Target, a thiamine-binding protein domain-containing protein from Sulfolobaceae: MSSSYTTQKFFAIGKIDTLDVPEEVTLTGDHRHISGAVDEAIDRLKEFLRREGMKGKFTARIEVFVKDEENSNLVESIKTRISI

Starting nanobody (VHH), numbered sequentially along the chain: QVQLVESGGGLVQAGGSLRLSCAASERISDDYAMGWFRQAPGKEREFVAAILRNGVRTDYADSVKGRFTISRDNNKNTISLQMNSLKPEDTAVYYCAANDEGILSRKERYYDHWGQGTQVTVSS

The predicted pose of the binder on its target:
Amino acid sequence: MSSSYTTQKFFAIGKIDTLDVPEEVTLTGDHRHISGAVDEAIDRLKEFLRREGMKGKFTARIEVFVKDEENSNLVESIKTRISI
Amino acid sequence: QVQLVESGGGLVQAGGSLRLSCAASERISDDYAMGWFRQAPGKEREFVAAILRNGVRTDYADSVKGRFTISRDNNKNTISLQMNSLKPEDTAVYYCAANDEGILSRKERYYDHWGQGTQVTVSS
Repeated sequence: MSSSYTTQKFFAIGKIDTLDVPEEVTLTGDHRHISGAVDEAIDRLKEFLRREGMKGKFTARIEVFVKDEENSNLVESIKTRISI
Repeated sequence: QVQLVESGGGLVQAGGSLRLSCAASERISDDYAMGWFRQAPGKEREFVAAILRNGVRTDYADSVKGRFTISRDNNKNTISLQMNSLKPEDTAVYYCAANDEGILSRKERYYDHWGQGTQVTVSS
């Protein structure tokens, strides 16, 4: 059977790319699909930006991982624009 | 409600090694970010290292990079800091910290849970 039948679980980390911000990374919970992990990552980054009182448009980097038994493997890396 | 307790501190000669451990009073989910900070006498507390999950992401202060290694054992609700090639300037109280929002950050304000600290003294 191919891996397309697996109960694979995906999670993501997201960060805002700016010139002056130290690495700030948010972690999602587990999702059955890559899109769910991406959506949660975006939501967490928006909440972070609102908590910091930031407004405007930001570039985010989102990395999605799939869980292996003892390891997590990167399967997707995207850049996206978010507005708040 | 979660309590963090550090251990493994002590006195060591310069060039030596120590391994710090941090135990949590209850199970900590994979969603926590955990890290180490330190404070030398008369200085502000500073970032040392942080980790998400089992090494999916780690970060180190420039001053310890290559010498210190943070690790996490989810089965024992612990994180560890392996400190090699210790220098007198590493002398400080080391604090374990955690946040339940999964935010890996060098800024202490993002960490809601703190241990009481363990003393590390590096003699020349």

All structures and outcomes described here are computed predictions, and none has been measured.

## Candidate 1: Y110R

Under Y110R, predicted affinity for the target goes up relative to the starting nanobody. The tyrosine, in the binder's CDR3, rests against target F48 and hydrogen-bonds to target E52. Arginine gives up the F48 contact, lies along target E24 and forms salt bridges with both E24 and E52, while binder R57 gains contact with target V25. Pairing with these glutamates appears to outweigh the lost aromatic packing. Y110R is carried forward.

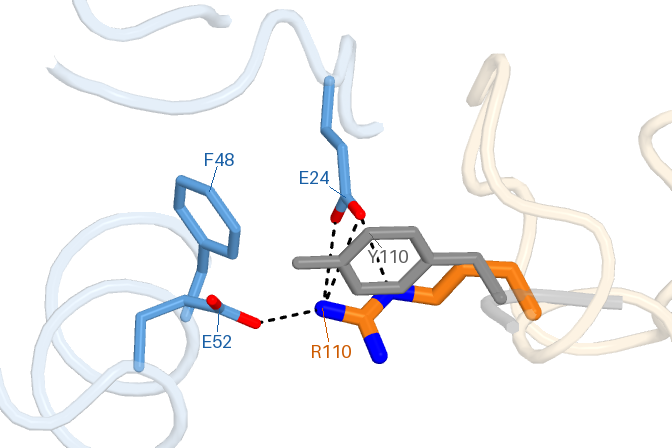
Y110R with target E24, F48 and E52, showing the old side chain in gray, the new one in orange and target residues in blue. Throughout, dashed lines are the polar contacts of just the one model drawn; the discussion ignores those that don't recur across predictions.

## Candidate 2: K107R

The K107R variant is predicted to improve on the best design so far. Lysine at this CDR3 position already forms a salt bridge with target E52. Arginine keeps it, adds one with target E24 and leans against target P22, probably because its broad guanidinium group can span carboxylates more readily than an amine can. K107R is carried forward alongside Y110R.

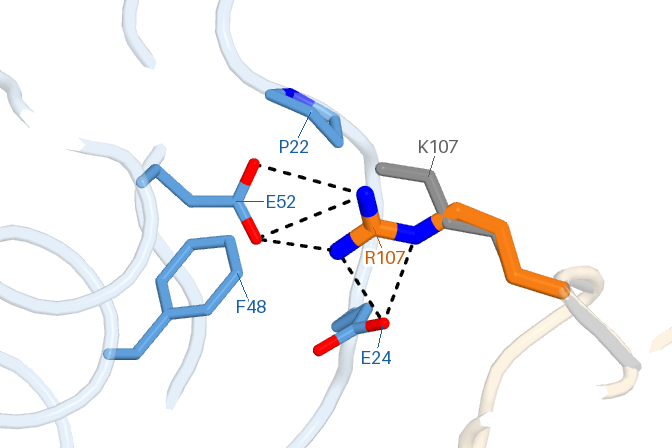
K107R with target P22, E24, F48 and E52.

## Candidate 3: R110Q

Modelled binding after R110Q is much weaker than that of the best design so far. Glutamine hydrogen-bonds to target E52, but the salt bridges to target E24 and E52 disappear, as does the packing against E24. Removing the positive charge near target R51 evidently does not compensate, which suggests that this acidic site needs more than a neutral hydrogen-bond donor. Binder R110 stays.

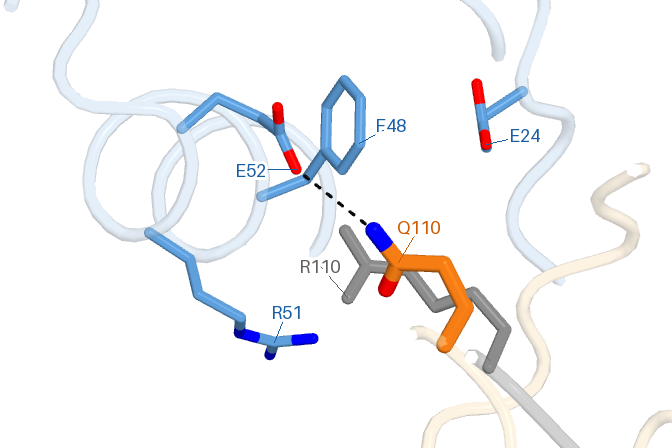
R110Q with target E24, F48, R51 and E52.

## Candidate 4: R107G

If R107G is made, binding to the target is expected to be far poorer. Arginine reaches target P22, E24 and E52, whereas glycine makes no consistent contact. Binder I103 and S105 also stop resting against target E24, so the arginine may help position the neighboring stretch of CDR3, or glycine may loosen it. The swap is dropped.

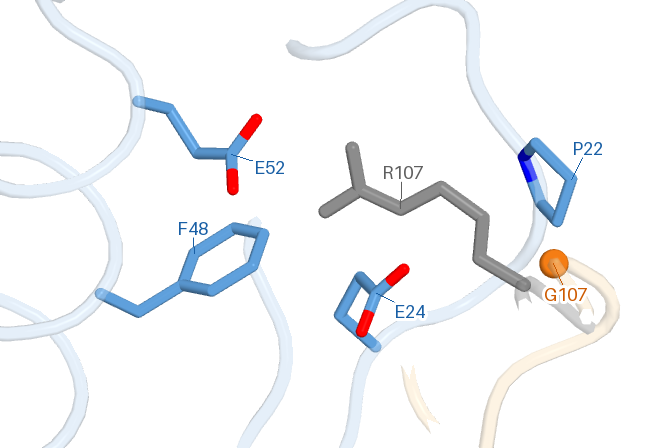
R107G with target P22, E24, F48 and E52.

## Candidate 5: L104G

The L104G variant shows much poorer predicted binding. Binder L104, in CDR3, meets the target through a main-chain hydrogen bond with V25, and with glycine there the nanobody cannot be placed reliably. Glycine could in principle make the same bond, so the cost may come from added flexibility in the loop. Leucine is kept.

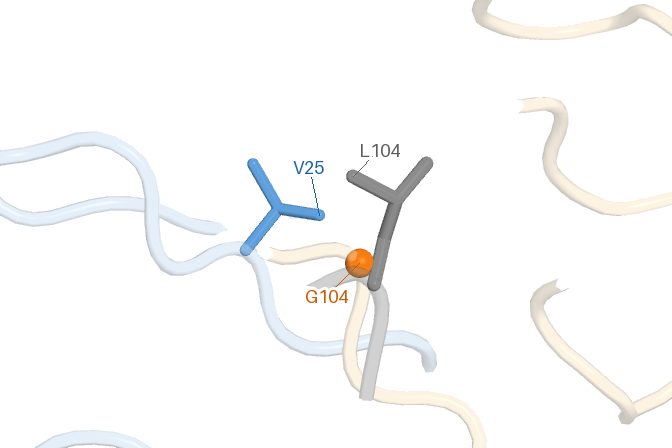
L104G with target V25.

## Candidate 6: R57D

Under R57D, computed affinity goes down sharply. In the best design so far, this CDR2 arginine lies near the similarly charged target K15, but reversing its charge leaves no dependable model of the complex. The K15 contact does not explain this result. One possibility is that aspartate is repelled by target E63, which pairs with binder R57 in the starting design. The arginine remains.

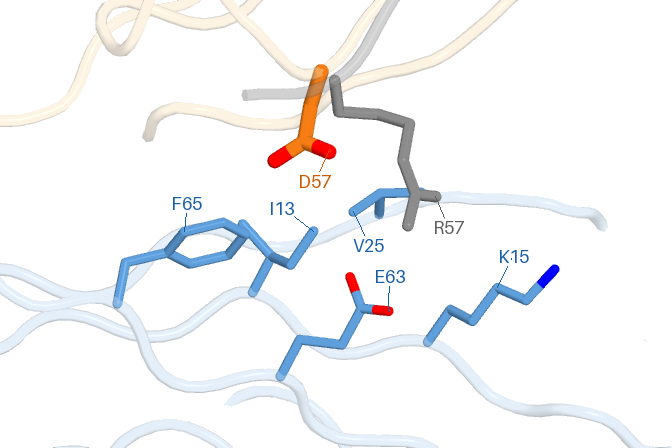
R57D laid onto the earlier design's pose, with target I13, K15, V25, E63 and F65.

## Candidate 7: L52W

The L52W variant is predicted to be severely impaired in binding. Leucine in CDR2 sits against the hydrophobic target residues V25 and L27, while the tryptophan variant has no well-defined bound position. Tryptophan is also hydrophobic, so the likelier problem is that its large, rigid ring does not fit the space. The swap is not kept.

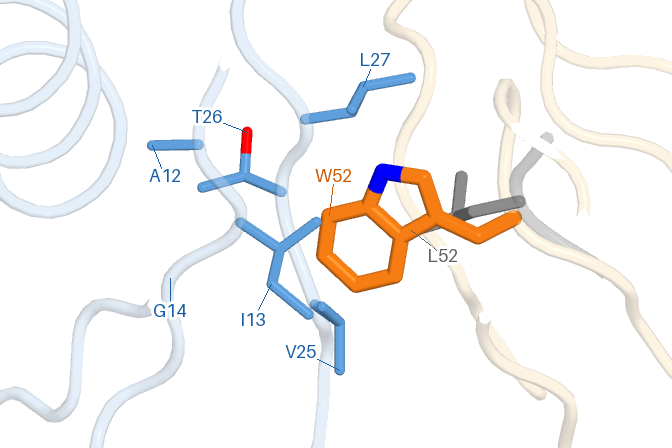
L52W laid onto the earlier design's pose, with target A12, I13, G14, V25, T26 and L27.

## Candidate 8: L104K

Predicted binding after L104K is far weaker. The main-chain hydrogen bond to target V25 is lost, and lysine only grazes target E23 and E24. Binder L52 gains contact with target I13, but binder I103 comes away from target E24 and binder R107 loses its salt bridge to target E52. A positive charge near acidic residues thus seems of little use if it disturbs the seating of the loop. Leucine stays.

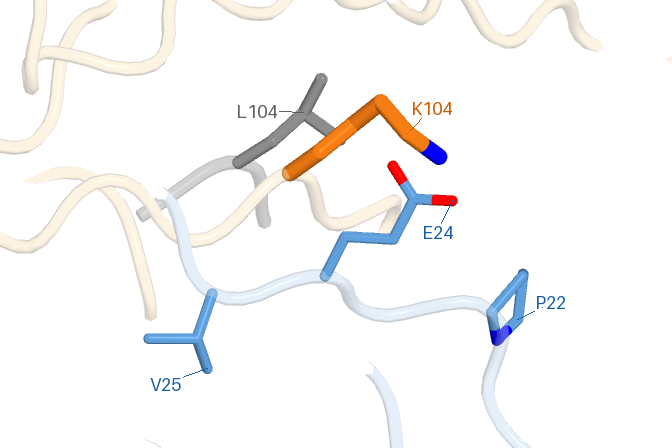
L104K with target P22, E24 and V25.

## Candidate 9: L104Y

If L104Y is made, binding is expected to be much poorer. Leucine supports the backbone pairing with target V25, but tyrosine yields no trustworthy bound arrangement from which to read new contacts. Together with the glycine and lysine results, this suggests that the loop depends on leucine's particular shape, and that flexibility alone is not the explanation. The swap is set aside.

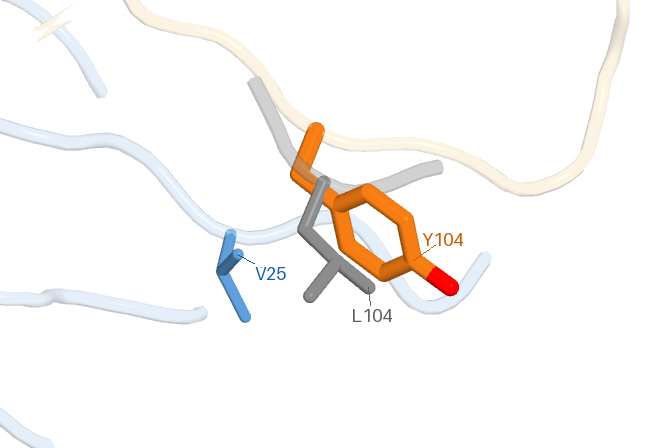
L104Y with target V25.

## Candidate 10: L104F

The L104F variant shows far poorer modelled binding. Phenylalanine merely brushes target E23 and E24, and the backbone bond to target V25 is gone. Binder L52 also loses contact with V25, and binder R107 no longer pairs with target E52. Hydrophobicity alone is apparently insufficient, and a branched aliphatic side chain may be what holds this backbone in register. Binder L104 is retained.

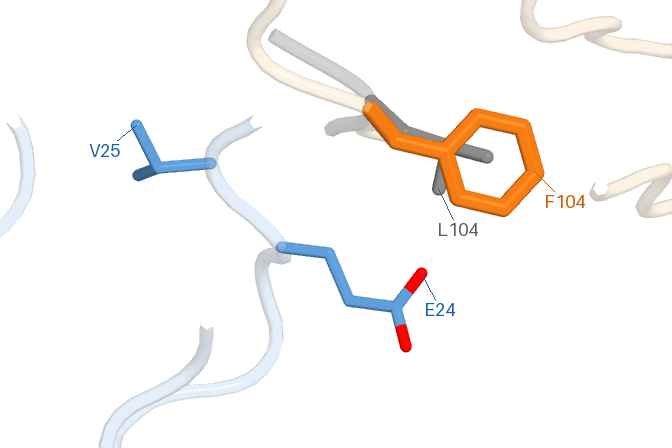
L104F with target E24 and V25.

## Candidate 11: I103P

Under I103P, predicted affinity falls steeply. Isoleucine in CDR3 lies against target E24, and with proline the position of the nanobody becomes uncertain. The flanking binder residues, G102 and L104, hydrogen-bond to the backbone of target L27 and V25, respectively. Proline restricts main-chain angles and could distort this strand-like pairing. Isoleucine is kept.

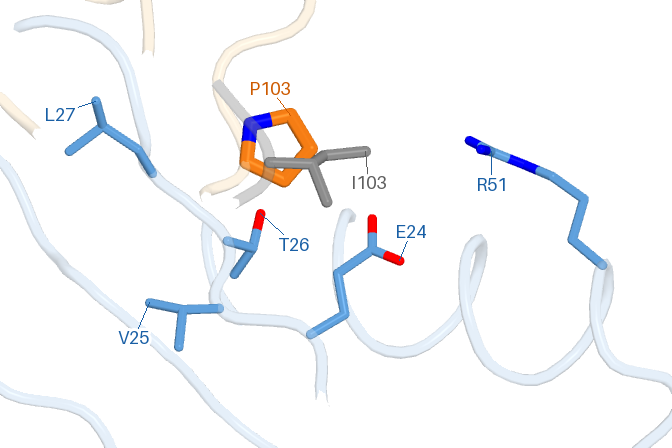
I103P with target E24, V25, T26, L27 and R51.

## Candidate 12: R110N

The R110N variant is predicted to bind far less well than the best design so far. Asparagine offers a hydrogen bond to target E24 in place of arginine's packing there and its salt bridges to target E24 and E52. Binder L104 gains some packing against target V25, without rescuing the variant. As with glutamine, the missing positive charge is the probable cause. The swap is dropped.

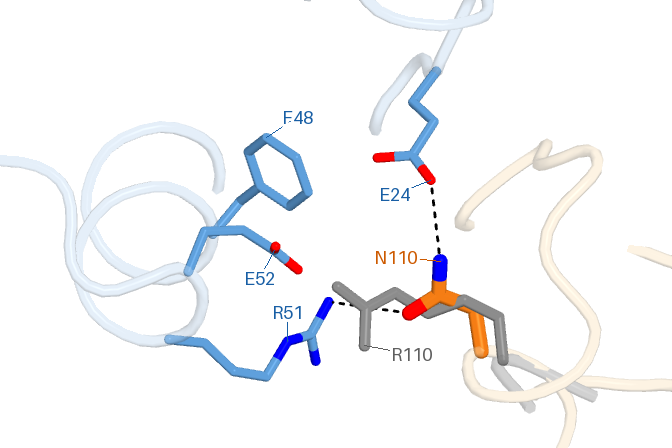
R110N with target E24, F48, R51 and E52.

## Candidate 13: S105R

Computed binding after S105R is much weaker. This small CDR3 serine tucks against target E24 and hydrogen-bonds to it. Although arginine could in principle pair with a glutamate, the variant gives no reliable complex. The long side chain may be crowded out, or repelled by binder R107 and R110, which already engage that glutamate. Serine stays.

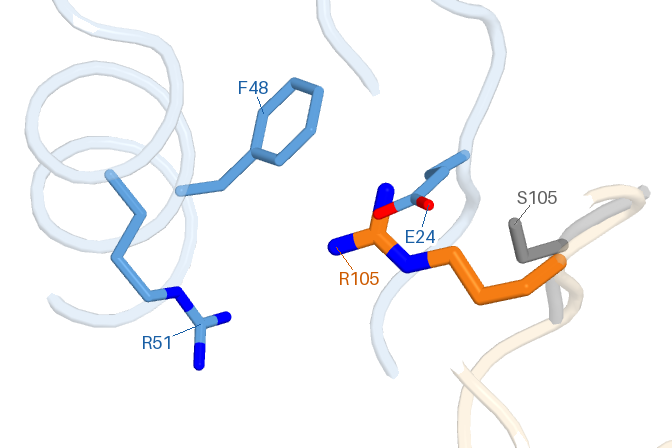
S105R laid onto the earlier design's pose, with target E24, F48 and R51.

## Candidate 14: R107L

If R107L is made, binding is expected to be far poorer. Arginine touches target P22 and bridges target E24 and E52, whereas the leucine variant cannot be positioned with confidence. Leucine supplies nonpolar bulk but, like glycine, cannot pair with carboxylates, so both results point to a need for charge here. Binder R107 remains.

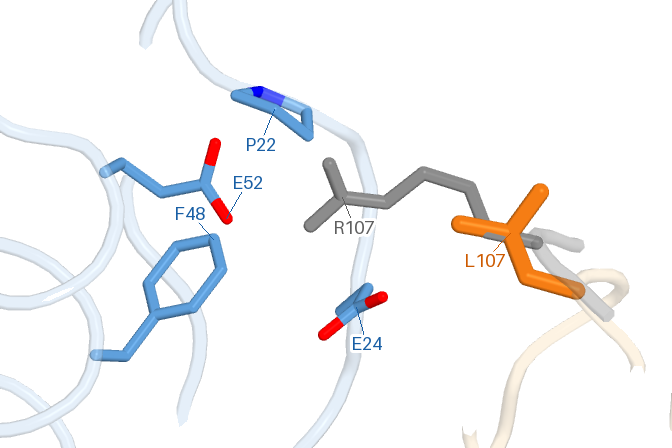
R107L with target P22, E24, F48 and E52.

## Candidate 15: R110K

The R110K variant shows poorer predicted binding, though the loss is smaller than with glutamine or asparagine. Lysine preserves the salt bridges to target E24 and E52 but no longer lies along E24, and binder S105 loses both its hydrogen bond and its packing with that residue. Charge seems to provide much of what this position needs, with arginine's shape adding a closer fit. Arginine is retained.

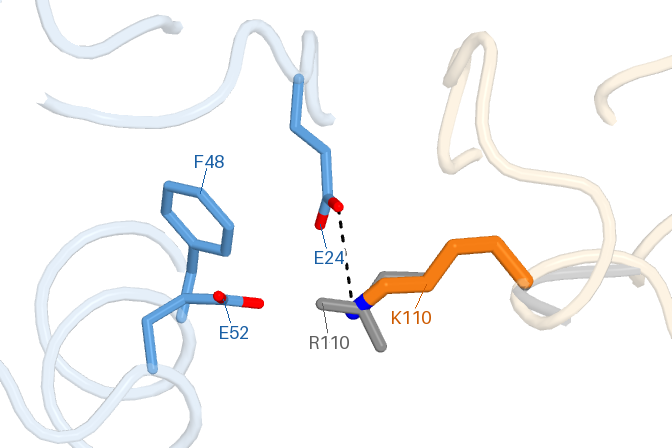
R110K with target E24, F48 and E52.

## Candidate 16: G102T

Under G102T, modelled affinity goes down greatly. Glycine in CDR3 makes a main-chain hydrogen bond with target L27. Threonine keeps it, adds packing and a further hydrogen bond to the L27 backbone, and also hydrogen-bonds to target R44, while binder L52 loses contact with target V25. These contacts do not readily explain so large a drop, although the loop may need a conformation that glycine adopts more easily. The swap is not kept.

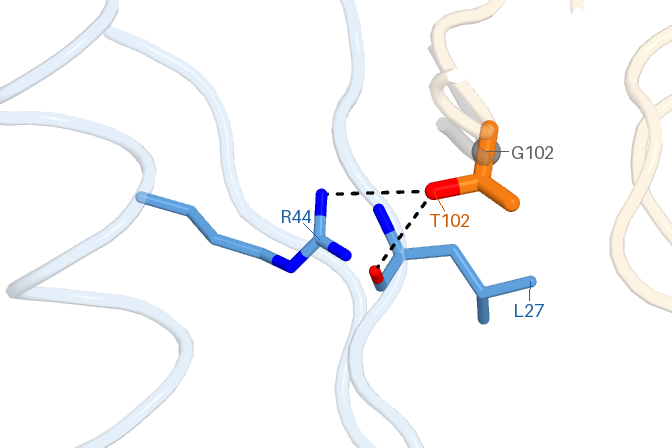
G102T with target L27 and R44.

## The resulting design

The best design overall is Y110R+K107R. It is predicted to bind far better than the starting nanobody, with moderate confidence in the modelled interface.

Final sequence: QVQLVESGGGLVQAGGSLRLSCAASERISDDYAMGWFRQAPGKEREFVAAILRNGVRTDYADSVKGRFTISRDNNKNTISLQMNSLKPEDTAVYYCAANDEGILSRRERRYDHWGQGTQVTVSS

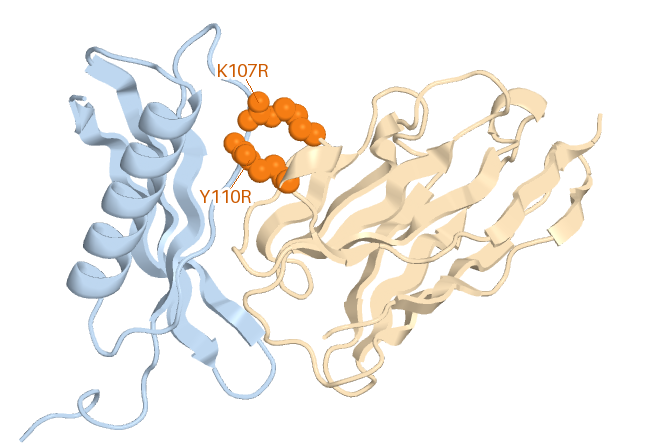
The whole final complex, with the target in pale blue, the binder in pale orange and the side chains changed by Y110R+K107R as orange spheres.

The predictions favor a binder that meets the acidic target pair E24 and E52 with arginines at CDR3 positions 107 and 110. Lysine is a weaker substitute at either, and the uncharged replacements tried for these arginines are much worse. They also favor an intact backbone pairing with target V25 and L27, carried by glycine at binder position 102 and leucine at 104, with isoleucine at 103 and a small, hydrogen-bonding serine at 105 against target E24.

In CDR2, the models favor leucine over tryptophan at 52, against target V25 and L27, and arginine over aspartate at 57. Binder R53 contacts target F11 and L27 and pairs with D30, while binder V56 covers target F11, I13 and F65, though neither position is tested by a swap. The changes to avoid, on these predictions, are loss of positive charge at binder positions 107 or 110, an acidic residue at 57, added bulk at 52, 102 or 105, proline at 103, and glycine, lysine or an aromatic ring at 104.